# Reviewing a minibinder against AP-4-A phosphorylase

This site on AP-4-A phosphorylase posed a mixed chemical problem. Much of it lay in loops, where backbone groups needing hydrogen-bond partners sat among greasy and charged side chains. A 63-residue minibinder had to accommodate them all.

Target sequence: MRAKGILLTMSERLWAPWRMQYVSTAGKSDTGCIFCIKPAEEQDEVNLIVLRGAQAFAMLNLFPYTSGHLMVAPYRHTGDILSLSDEESLDLWRLMQRCVRVLQQVYQPEGFNIGFNIGRAAGAGIEGHLHLHIVPRWHGDTNFMTTISETRVLPETLDETYRRLKTAFQEEGNDG

Starting binder: EVYILQAGLLKYEYFTEDGEDYYKLTYALELEDKDGNVFEDIRAFIVRAEDALEVIAAMRLNQ

The two are predicted to dock like this:
């Protein structure tokens, strides 16, 4: 029984008749902190940053639990929630509220899971840099593969999610 | 050899070549090598258009 997913090789059988034609534009992620590196690169569309505040920013999760899974992180590299200043905390909270508003507009979820995973025991992937998860929820959303099977069309991509959210944030931001 | 732990479909791009229809599927991947090191990468796969949904489904089932 495979415990970890698809074995990926140069001869990956999922490639059709051009299976020797492999990734010409791919690159590996930096092993450093993505919450430090990405906001510093000034390439928000590439890095999937949807919103920047004074003290914190919001970006798409690359491995979303559900559609529109966002993360809000302070710019400062800290894993200690007790170290956040009042200004940082307020900005994080305000960005979270904006994310919820835009996600409600775009996806009409039935609810949200919002929170930090602090420490490895709580499942934090990156312990050294706080990031607030915002996960839209629908009844039965844990059956993701059934949803794909029923559509007969290709699913929404992260690029499509980015464009929809970016547009919605920009329209909201015209008021502020 | 590497194992795919998680996969996110970043984009897909339709094109035709020599009378055949294709999609280039670009993925953000979380990978584990044989030594247990976990890392991220962006990789693309070119598939026939008729196979694209099966490939996308297979990438999701093995997470």
């Amino acid at each position: 029984m495979r415990a970890k997913g698809i074995l990926l090789t140069m001869s990956e059988r999922l490639w059709a008749p051009w299976r020797m034609q492999y990734v010409s534009t791919a690159g590996k992620s930096d092993t450093g902190c993505i919450f430090c590196i990405k906001p510093a690169e000034e390439q928000d569309e590439v890095n999937l940053i949807v919103l920047r505040g004074a003290q914190a920013f919001a970006m798409l999760n690359l491995f979303p639990y559900t559609s529109g899974h966002l993360m809000v992180a302070p710019y400062r590299h800290t894993g200690d929630i007790l170290s956040l200043s009042d200004e940082e905390s307020l900005d994080l909270w305000r960005l979270m509220q904006r994310c919820v508003r835009v996600l409600q507009q775009v996806y009409q979820p039935e609810g949200f899971n919002i929170g930090f995973n602090i420490g490895r025991a709580a499942g934090a992937g990156i312990e050294g840099h706080l990031h607030l998860h915002i996960v839209p929820r629908w009844h039965g959303d844990t059956n993701f593969m059934t949803t794909i099977s029923e559509t007969r069309v290709l699913p929404e991509t992260l690029d499509e999610t980015y464009r929809r959210l970016k547009t919605a944030f920009q329209e909201e931001g015209n008021d502020g | 050899e590497v194992y795919i732990l998680q996969a996110g479909l970043l984009k897909y791009e339709y094109f035709t070549e020599d009378g055949e229809d294709y999609y280039k599927l670009t993925y953000a991947l979380e990978l584990e090598d044989k030594d247990g090191n976990v890392f991220e990468d962006i990789r693309a796969f070119i598939v026939r258009a008729e196979d694209a949904l099966e490939v996308i489904a297979a990438m999701r089932l093995n997470q």

Every structure here was modeled, so read each effect on binding as a prediction rather than a measurement. Each variant was built on and compared with the reference, the best design up to that point.

## 1. Isoleucine 4 to serine

Taken alone, changing isoleucine 4 to serine was predicted to weaken binding greatly. In the binder's first strand, Ile4 had rested against target Leu8 and hydrogen-bonded, backbone to backbone, with target Ile6. The variant could not be placed reliably, perhaps because small, polar serine supported neither the packing nor the strand.

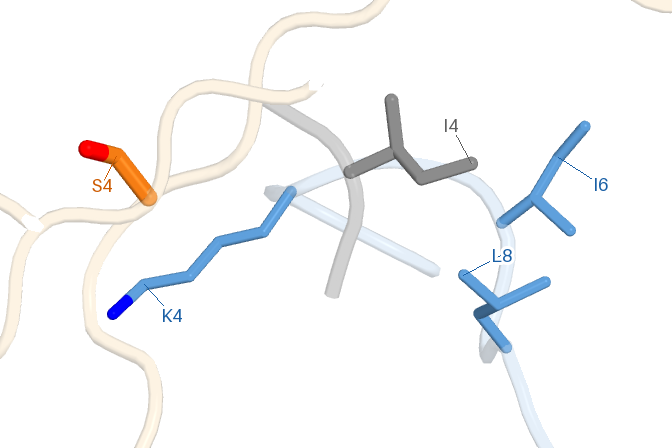
Isoleucine 4 to serine overlaid on the reference pose, with the old side chain gray, the new orange, and target Lys4, Ile6 and Leu8 blue. In every panel, a dashed line is a polar contact in that particular model; a bond that most other predictions lack is treated as absent in the text.

## 2. Alanine 58 to valine

Alanine 58 to valine was expected to leave the binder holding the target more tightly. In the binder's helix, alanine had grazed target Ile6 and Leu14, whereas valine made no lasting target contact. Elsewhere, binder Leu53 gained target Ile148 and binder Ile46 lost target Gln21, suggesting an indirect adjustment in packing. This variant became the reference.

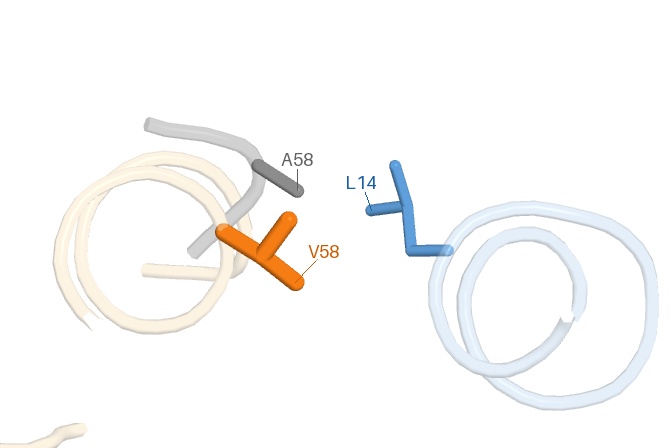
Alanine 58 to valine, with target Leu14.

## 3. Leucine 53 to phenylalanine

The model estimated that leucine 53 to phenylalanine left binding about unchanged. This helix position kept target Arg152 and Leu154 while exchanging Ile148 for Val153. Either hydrophobic side chain apparently covered the patch adequately, and leucine stayed.

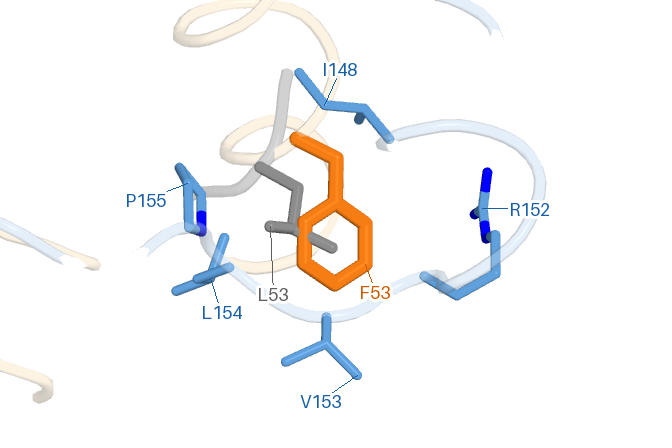
Leucine 53 to phenylalanine, with target Ile148, Arg152, Val153 and Leu154.

## 4. Phenylalanine 39 to tyrosine, arginine 43 to tryptophan

For phenylalanine 39 to tyrosine with arginine 43 to tryptophan, predicted binding was far lower. These fourth-strand residues had lain against target Lys28 and Tyr22, respectively. No dependable complex emerged, and this variant could not distinguish the effect of the added hydroxyl from that of the bulky indole.

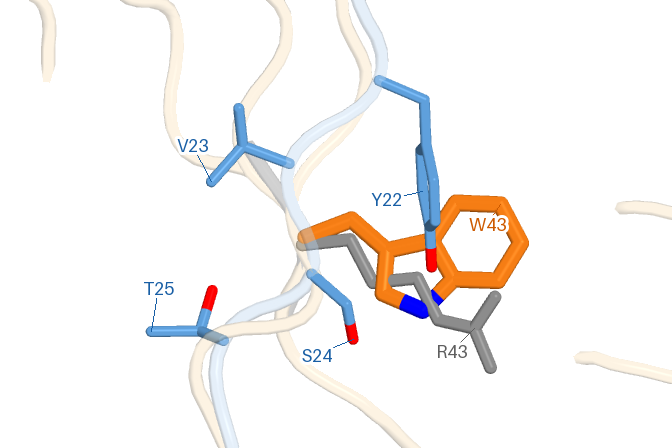
Arginine 43 to tryptophan overlaid on the reference pose, with target Tyr22 through Thr25.

## 5. Alanine 57 to glutamate

The predicted effect of alanine 57 to glutamate was much weaker binding. From the helix, Ala57 had nestled against target Met145. The variant had no credible pose, plausibly because a longer, charged side chain suited that close, nonpolar contact poorly.

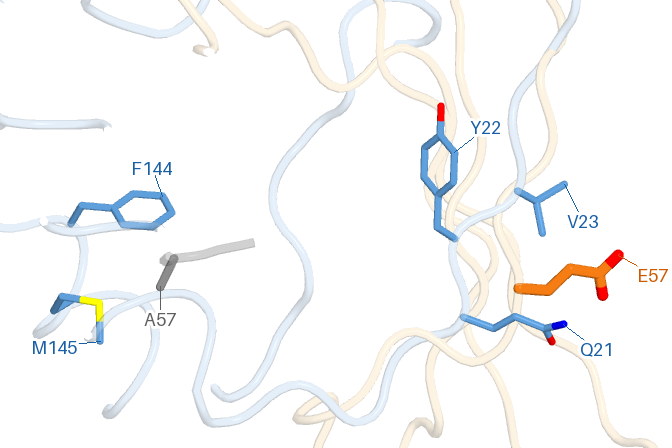
Alanine 57 to glutamate overlaid on the reference pose, with target Tyr22, Phe144 and Met145.

## 6. Glutamine 6 to serine

Judged against the reference, glutamine 6 to serine diminished predicted binding. Both residues reached target Phe63 from the first strand, so no lost partner explained the result. The shorter serine may simply have covered less of the ring.

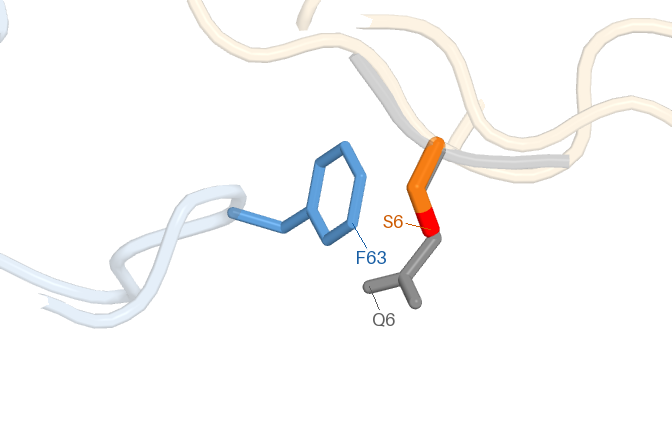
Glutamine 6 to serine beside target Phe63, with the earlier binder overlaid on the new pose.

## 7. Arginine 43 to tyrosine

By itself, arginine 43 to tyrosine was expected to loosen binding severely. Arginine's contact with target Tyr22 gave way to an uncertain pose. A rigid ring evidently could not substitute for the flexible, positively charged chain, although shape and charge were not separated.

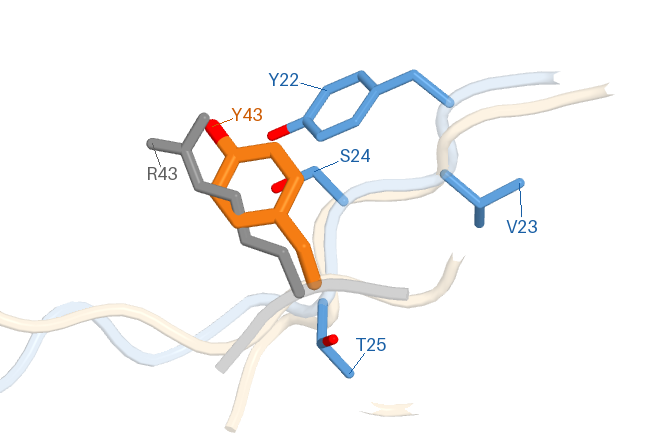
Arginine 43 to tyrosine overlaid on the reference pose, with target Tyr22 through Thr25.

## 8. Tyrosine 23 to phenylalanine

As modeled, tyrosine 23 to phenylalanine left the binder far less able to hold the target. Tyr23, in the third strand, had leaned on target Leu154, and removing only its hydroxyl left no trustworthy pose. That nonpolar contact did not explain so large an effect.

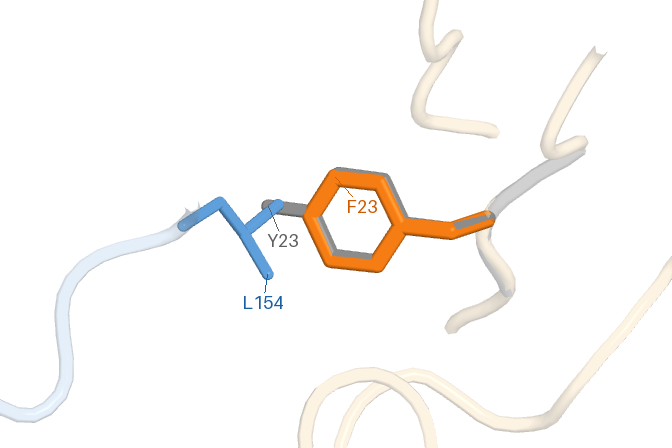
Tyrosine 23 to phenylalanine overlaid on the reference pose, with target Leu154.

## 9. Glutamate 40 to tyrosine, isoleucine 42 to arginine

The model estimated that glutamate 40 to tyrosine with isoleucine 42 to arginine sharply reduced binding. In the fourth strand, Glu40 had only brushed target Lys28, Leu62 and Phe63, and Ile42 had no consistent partner. The variant could not be positioned reliably. Losing a strand-favoring isoleucine might have unsettled the binder, but neither replacement was isolated here.

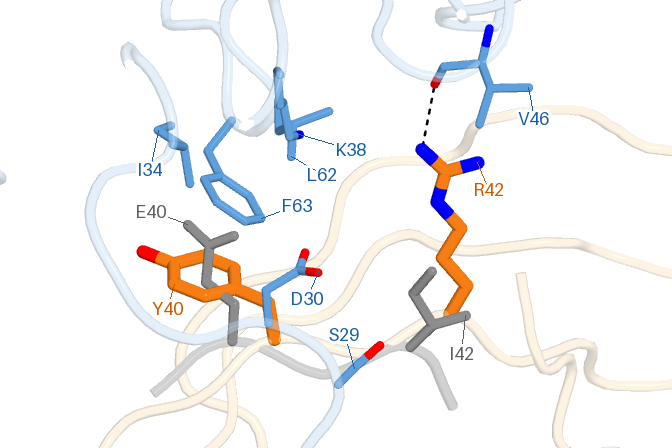
Glutamate 40 to tyrosine and isoleucine 42 to arginine, with target Ser29, Asp30, Leu62 and Phe63.

## 10. Leucine 9 to phenylalanine, glutamate 40 to proline

For leucine 9 to phenylalanine with glutamate 40 to proline, computed binding fell steeply. Leu9, in a binder loop, had touched target Thr157 and bonded to the backbone of target Leu158, while Glu40 made only glancing contacts. No convincing pose remained. Either crowding by the ring or proline's disruption of a strand could have been responsible.

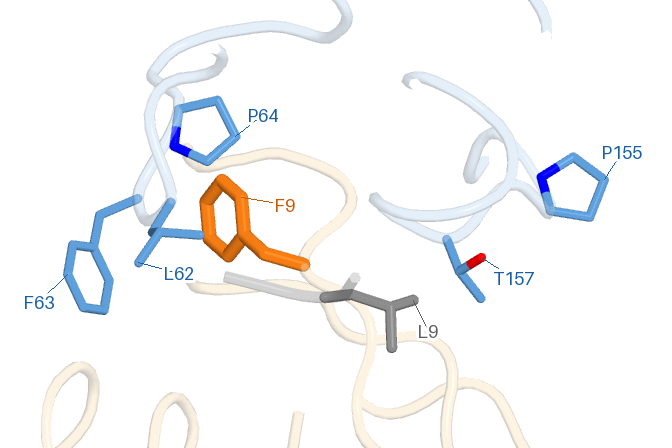
Leucine 9 to phenylalanine, with target Phe63, Pro155 and Thr157.

## 11. Tyrosine 12 to arginine

The predicted effect of tyrosine 12 to arginine was much stronger binding. From the second strand, arginine preserved the packing against target Leu154 and Thr157, adding a hydrogen bond to the target's Pro155 backbone and a salt bridge with its Glu160. Its long stem and charged tip seemed to suit this greasy patch with an acidic edge.

Nearby, binder Leu10 traded a hydrogen bond with target Thr157 for backbone pairing with Leu158, and binder Lys11 met target Asp159. This variant became the reference.

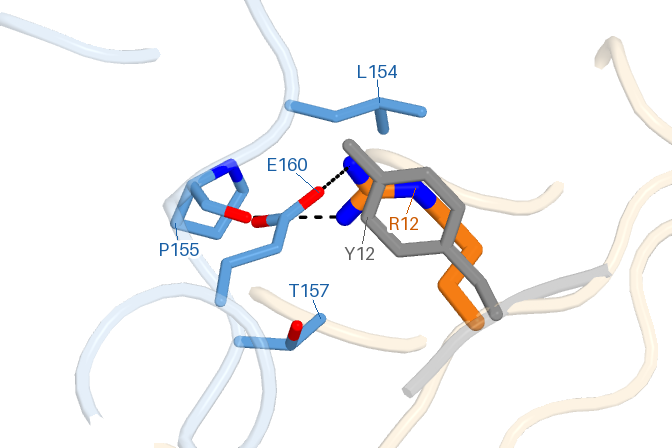
Tyrosine 12 to arginine, with target Leu154, Pro155, Thr157 and Glu160.

## 12. Arginine 43 to tryptophan

Against the new reference, arginine 43 to tryptophan greatly diminished predicted binding. Arginine had still lain against target Tyr22, and the variant lacked a reliable pose. Tryptophan alone was therefore enough for a large loss, reinforcing the inference that rings fitted poorly here.

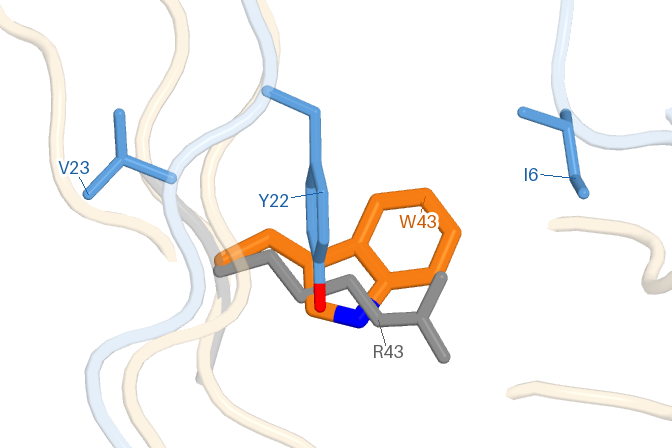
Arginine 43 to tryptophan overlaid on the reference pose, with target Ile6, Tyr22 and Val23.

## 13. Glutamate 40 to tyrosine

Taken alone, the glutamate 40 to tyrosine variant was predicted to bind about as tightly as the reference. Glutamate had skimmed target Gly27, Lys28, Ser29 and Phe63, whereas tyrosine settled against Phe63. The replacement was not retained, but its neutrality cast suspicion on Arg42 in variant 9.

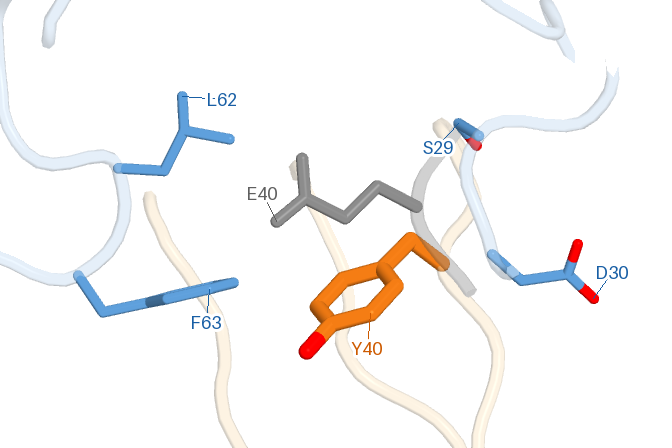
Glutamate 40 to tyrosine, with target Ser29, Asp30, Leu62 and Phe63.

## 14. Leucine 53 to aspartate

Leucine 53 to aspartate left modeled binding far weaker. Aspartate kept target Leu154 but lost Ile148 and Arg152, and the pose shifted. Binder Leu10, Ala57 and Arg60 also lost their links to target Leu158, Met145 and Tyr65, respectively. Since phenylalanine had been tolerated, this position appeared to need hydrophobic bulk despite the target's nearby positive charge.

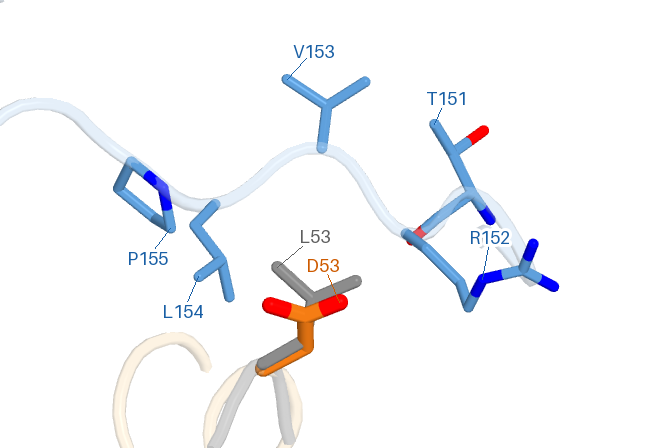
Leucine 53 to aspartate near target Arg152 and Leu154, with the earlier binder overlaid on the new pose.

## 15. Alanine 28 to proline, glutamate 40 to tyrosine

The model estimated that alanine 28 to proline with glutamate 40 to tyrosine boosted binding. In the third strand, proline kept alanine's contact with target Leu62. Tyr40 merely grazed target Lys28, Ser29, Asp30 and Phe63, and binder Leu10 stopped packing against target Leu158.

These contacts offered no clear explanation. Tyrosine alone had been neutral, pointing to proline, perhaps through a stiffer backbone, or to the combination. Both replacements entered the reference.

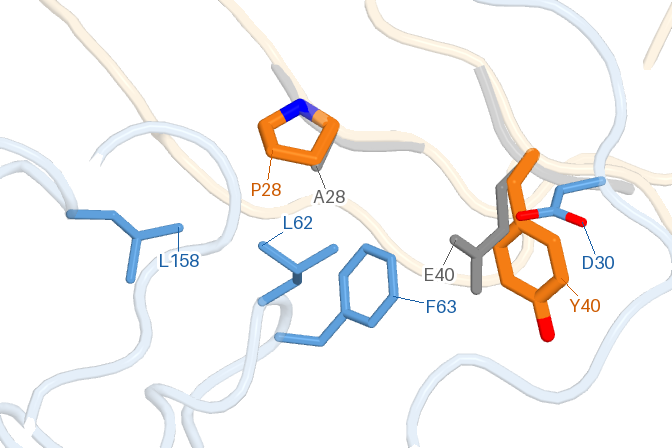
Alanine 28 to proline and glutamate 40 to tyrosine, with target Asp30, Leu62, Phe63 and Leu158.

## 16. Arginine 12 to isoleucine

For arginine 12 to isoleucine, expected binding was much lower. Isoleucine still touched target Leu154 and Thr157 but could not bond with Pro155 or Glu160. The pose moved, and binder residues 2 to 4 lost contacts with target Ile6, Leu7 and Leu8. Arginine's polar tip seemed to help anchor the wider interface.

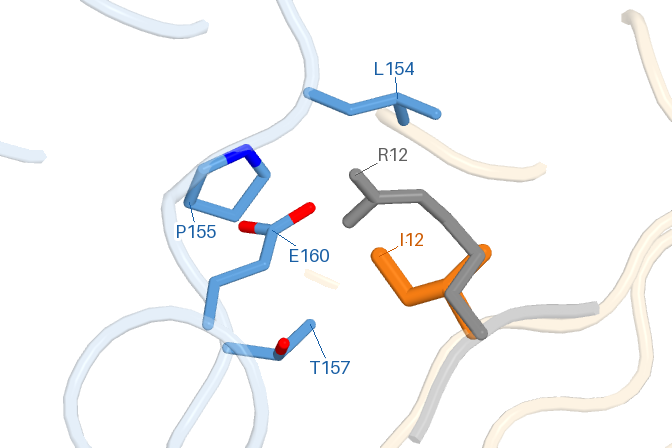
Arginine 12 to isoleucine, with target Leu154, Pro155, Thr157 and Glu160.

## 17. Glutamine 63 to tryptophan

The computed effect of glutamine 63 to tryptophan was weaker binding. The binder's terminal glutamine had lightly touched target Phe63, while tryptophan found no stable partner. Binder Asn62 lost target Ile6, though binder Leu10 gained target Leu48. The added bulk may have disturbed the tail.

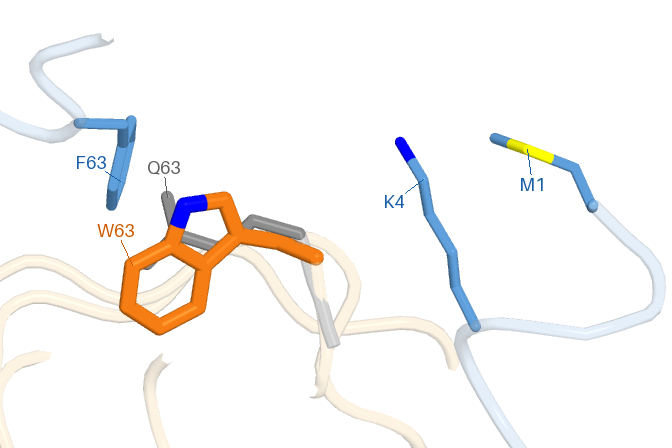
Glutamine 63 to tryptophan, with target Met1, Lys4 and Phe63.

## 18. Arginine 12 to glutamine, arginine 43 to lysine

Compared with the reference, arginine 12 to glutamine with arginine 43 to lysine lowered predicted binding. Gln12 retained its packing but lost the bonds to target Pro155 and Glu160, while Lys43 kept target Tyr22 but lost Thr25. New contacts from binder Ala44 and Phe45 to target Val23 and Trp15, respectively, apparently did not compensate. Either replacement could have contributed.

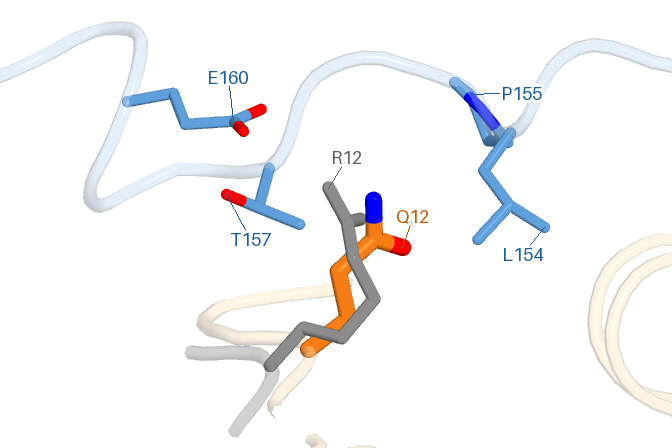
Arginine 12 to glutamine, with target Leu154, Pro155, Thr157 and Glu160.

## 19. Leucine 9 to isoleucine

On its own, leucine 9 to isoleucine was predicted to weaken binding drastically. Leucine had packed against target Thr157 and paired with the target's Leu158 backbone, but its isomer yielded no dependable pose. Branching closer to the backbone may have strained this loop, implying that shape mattered beyond hydrophobicity.

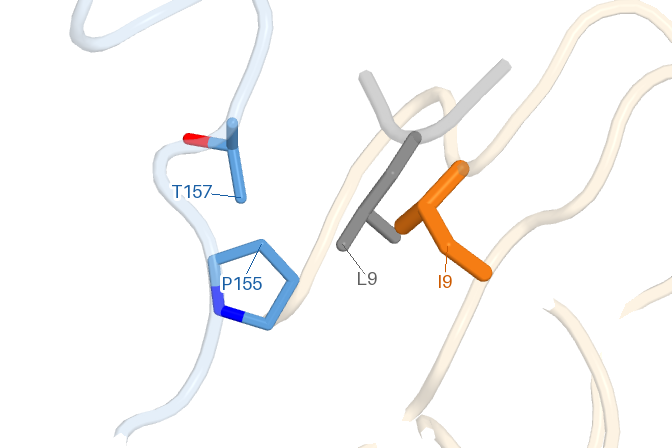
Leucine 9 to isoleucine overlaid on the reference pose, with target Pro155 and Thr157.

## What the predictions favored

The best design was variant 15, carrying Arg12, Pro28, Tyr40 and Val58. It was predicted to bind far better than the starting binder, with a confidently modeled interface.

Final binder: EVYILQAGLLKREYFTEDGEDYYKLTYPLELEDKDGNVFYDIRAFIVRAEDALEVIAVMRLNQ

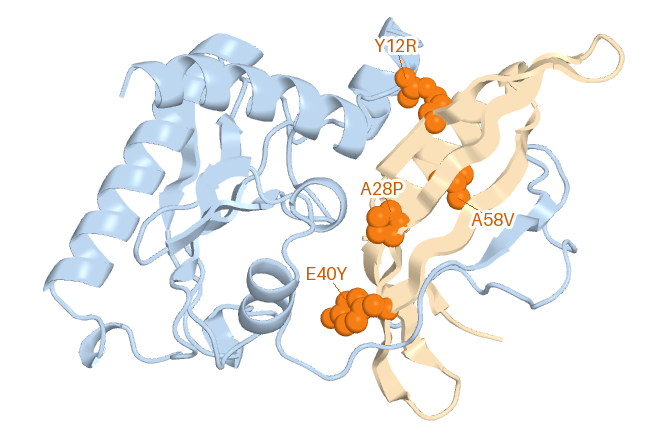
The final complex, with the target pale blue, the binder pale orange and the replaced side chains as orange spheres.

Backbone hydrogen bonds framed the modeled interface: binder Val2 and Ile4 paired with target Leu8 and Ile6, binder Leu9 and Leu10 with target Leu158 and Asp159, and the fourth strand with the target's Gln21 to Ala26 stretch.

Among side chains, the predictions most clearly favored binder Arg12, which covered target Leu154 and Thr157 while bonding to Pro155 and Glu160. They also favored leucine or phenylalanine at 53 beside target Leu154, small Ala57 against target Met145, and flexible Arg43 along target Tyr22. Binder Ile4, Gln6, Leu9 and Tyr23 were best kept, while Val58 and the Pro28–Tyr40 pair seemed to help indirectly.

They disfavored acidic residues at binder positions 53 and 57, aromatic rings at 43, serine at 4 or 6, tryptophan at 63, and even the conservative choices of isoleucine at 9 and phenylalanine at 23.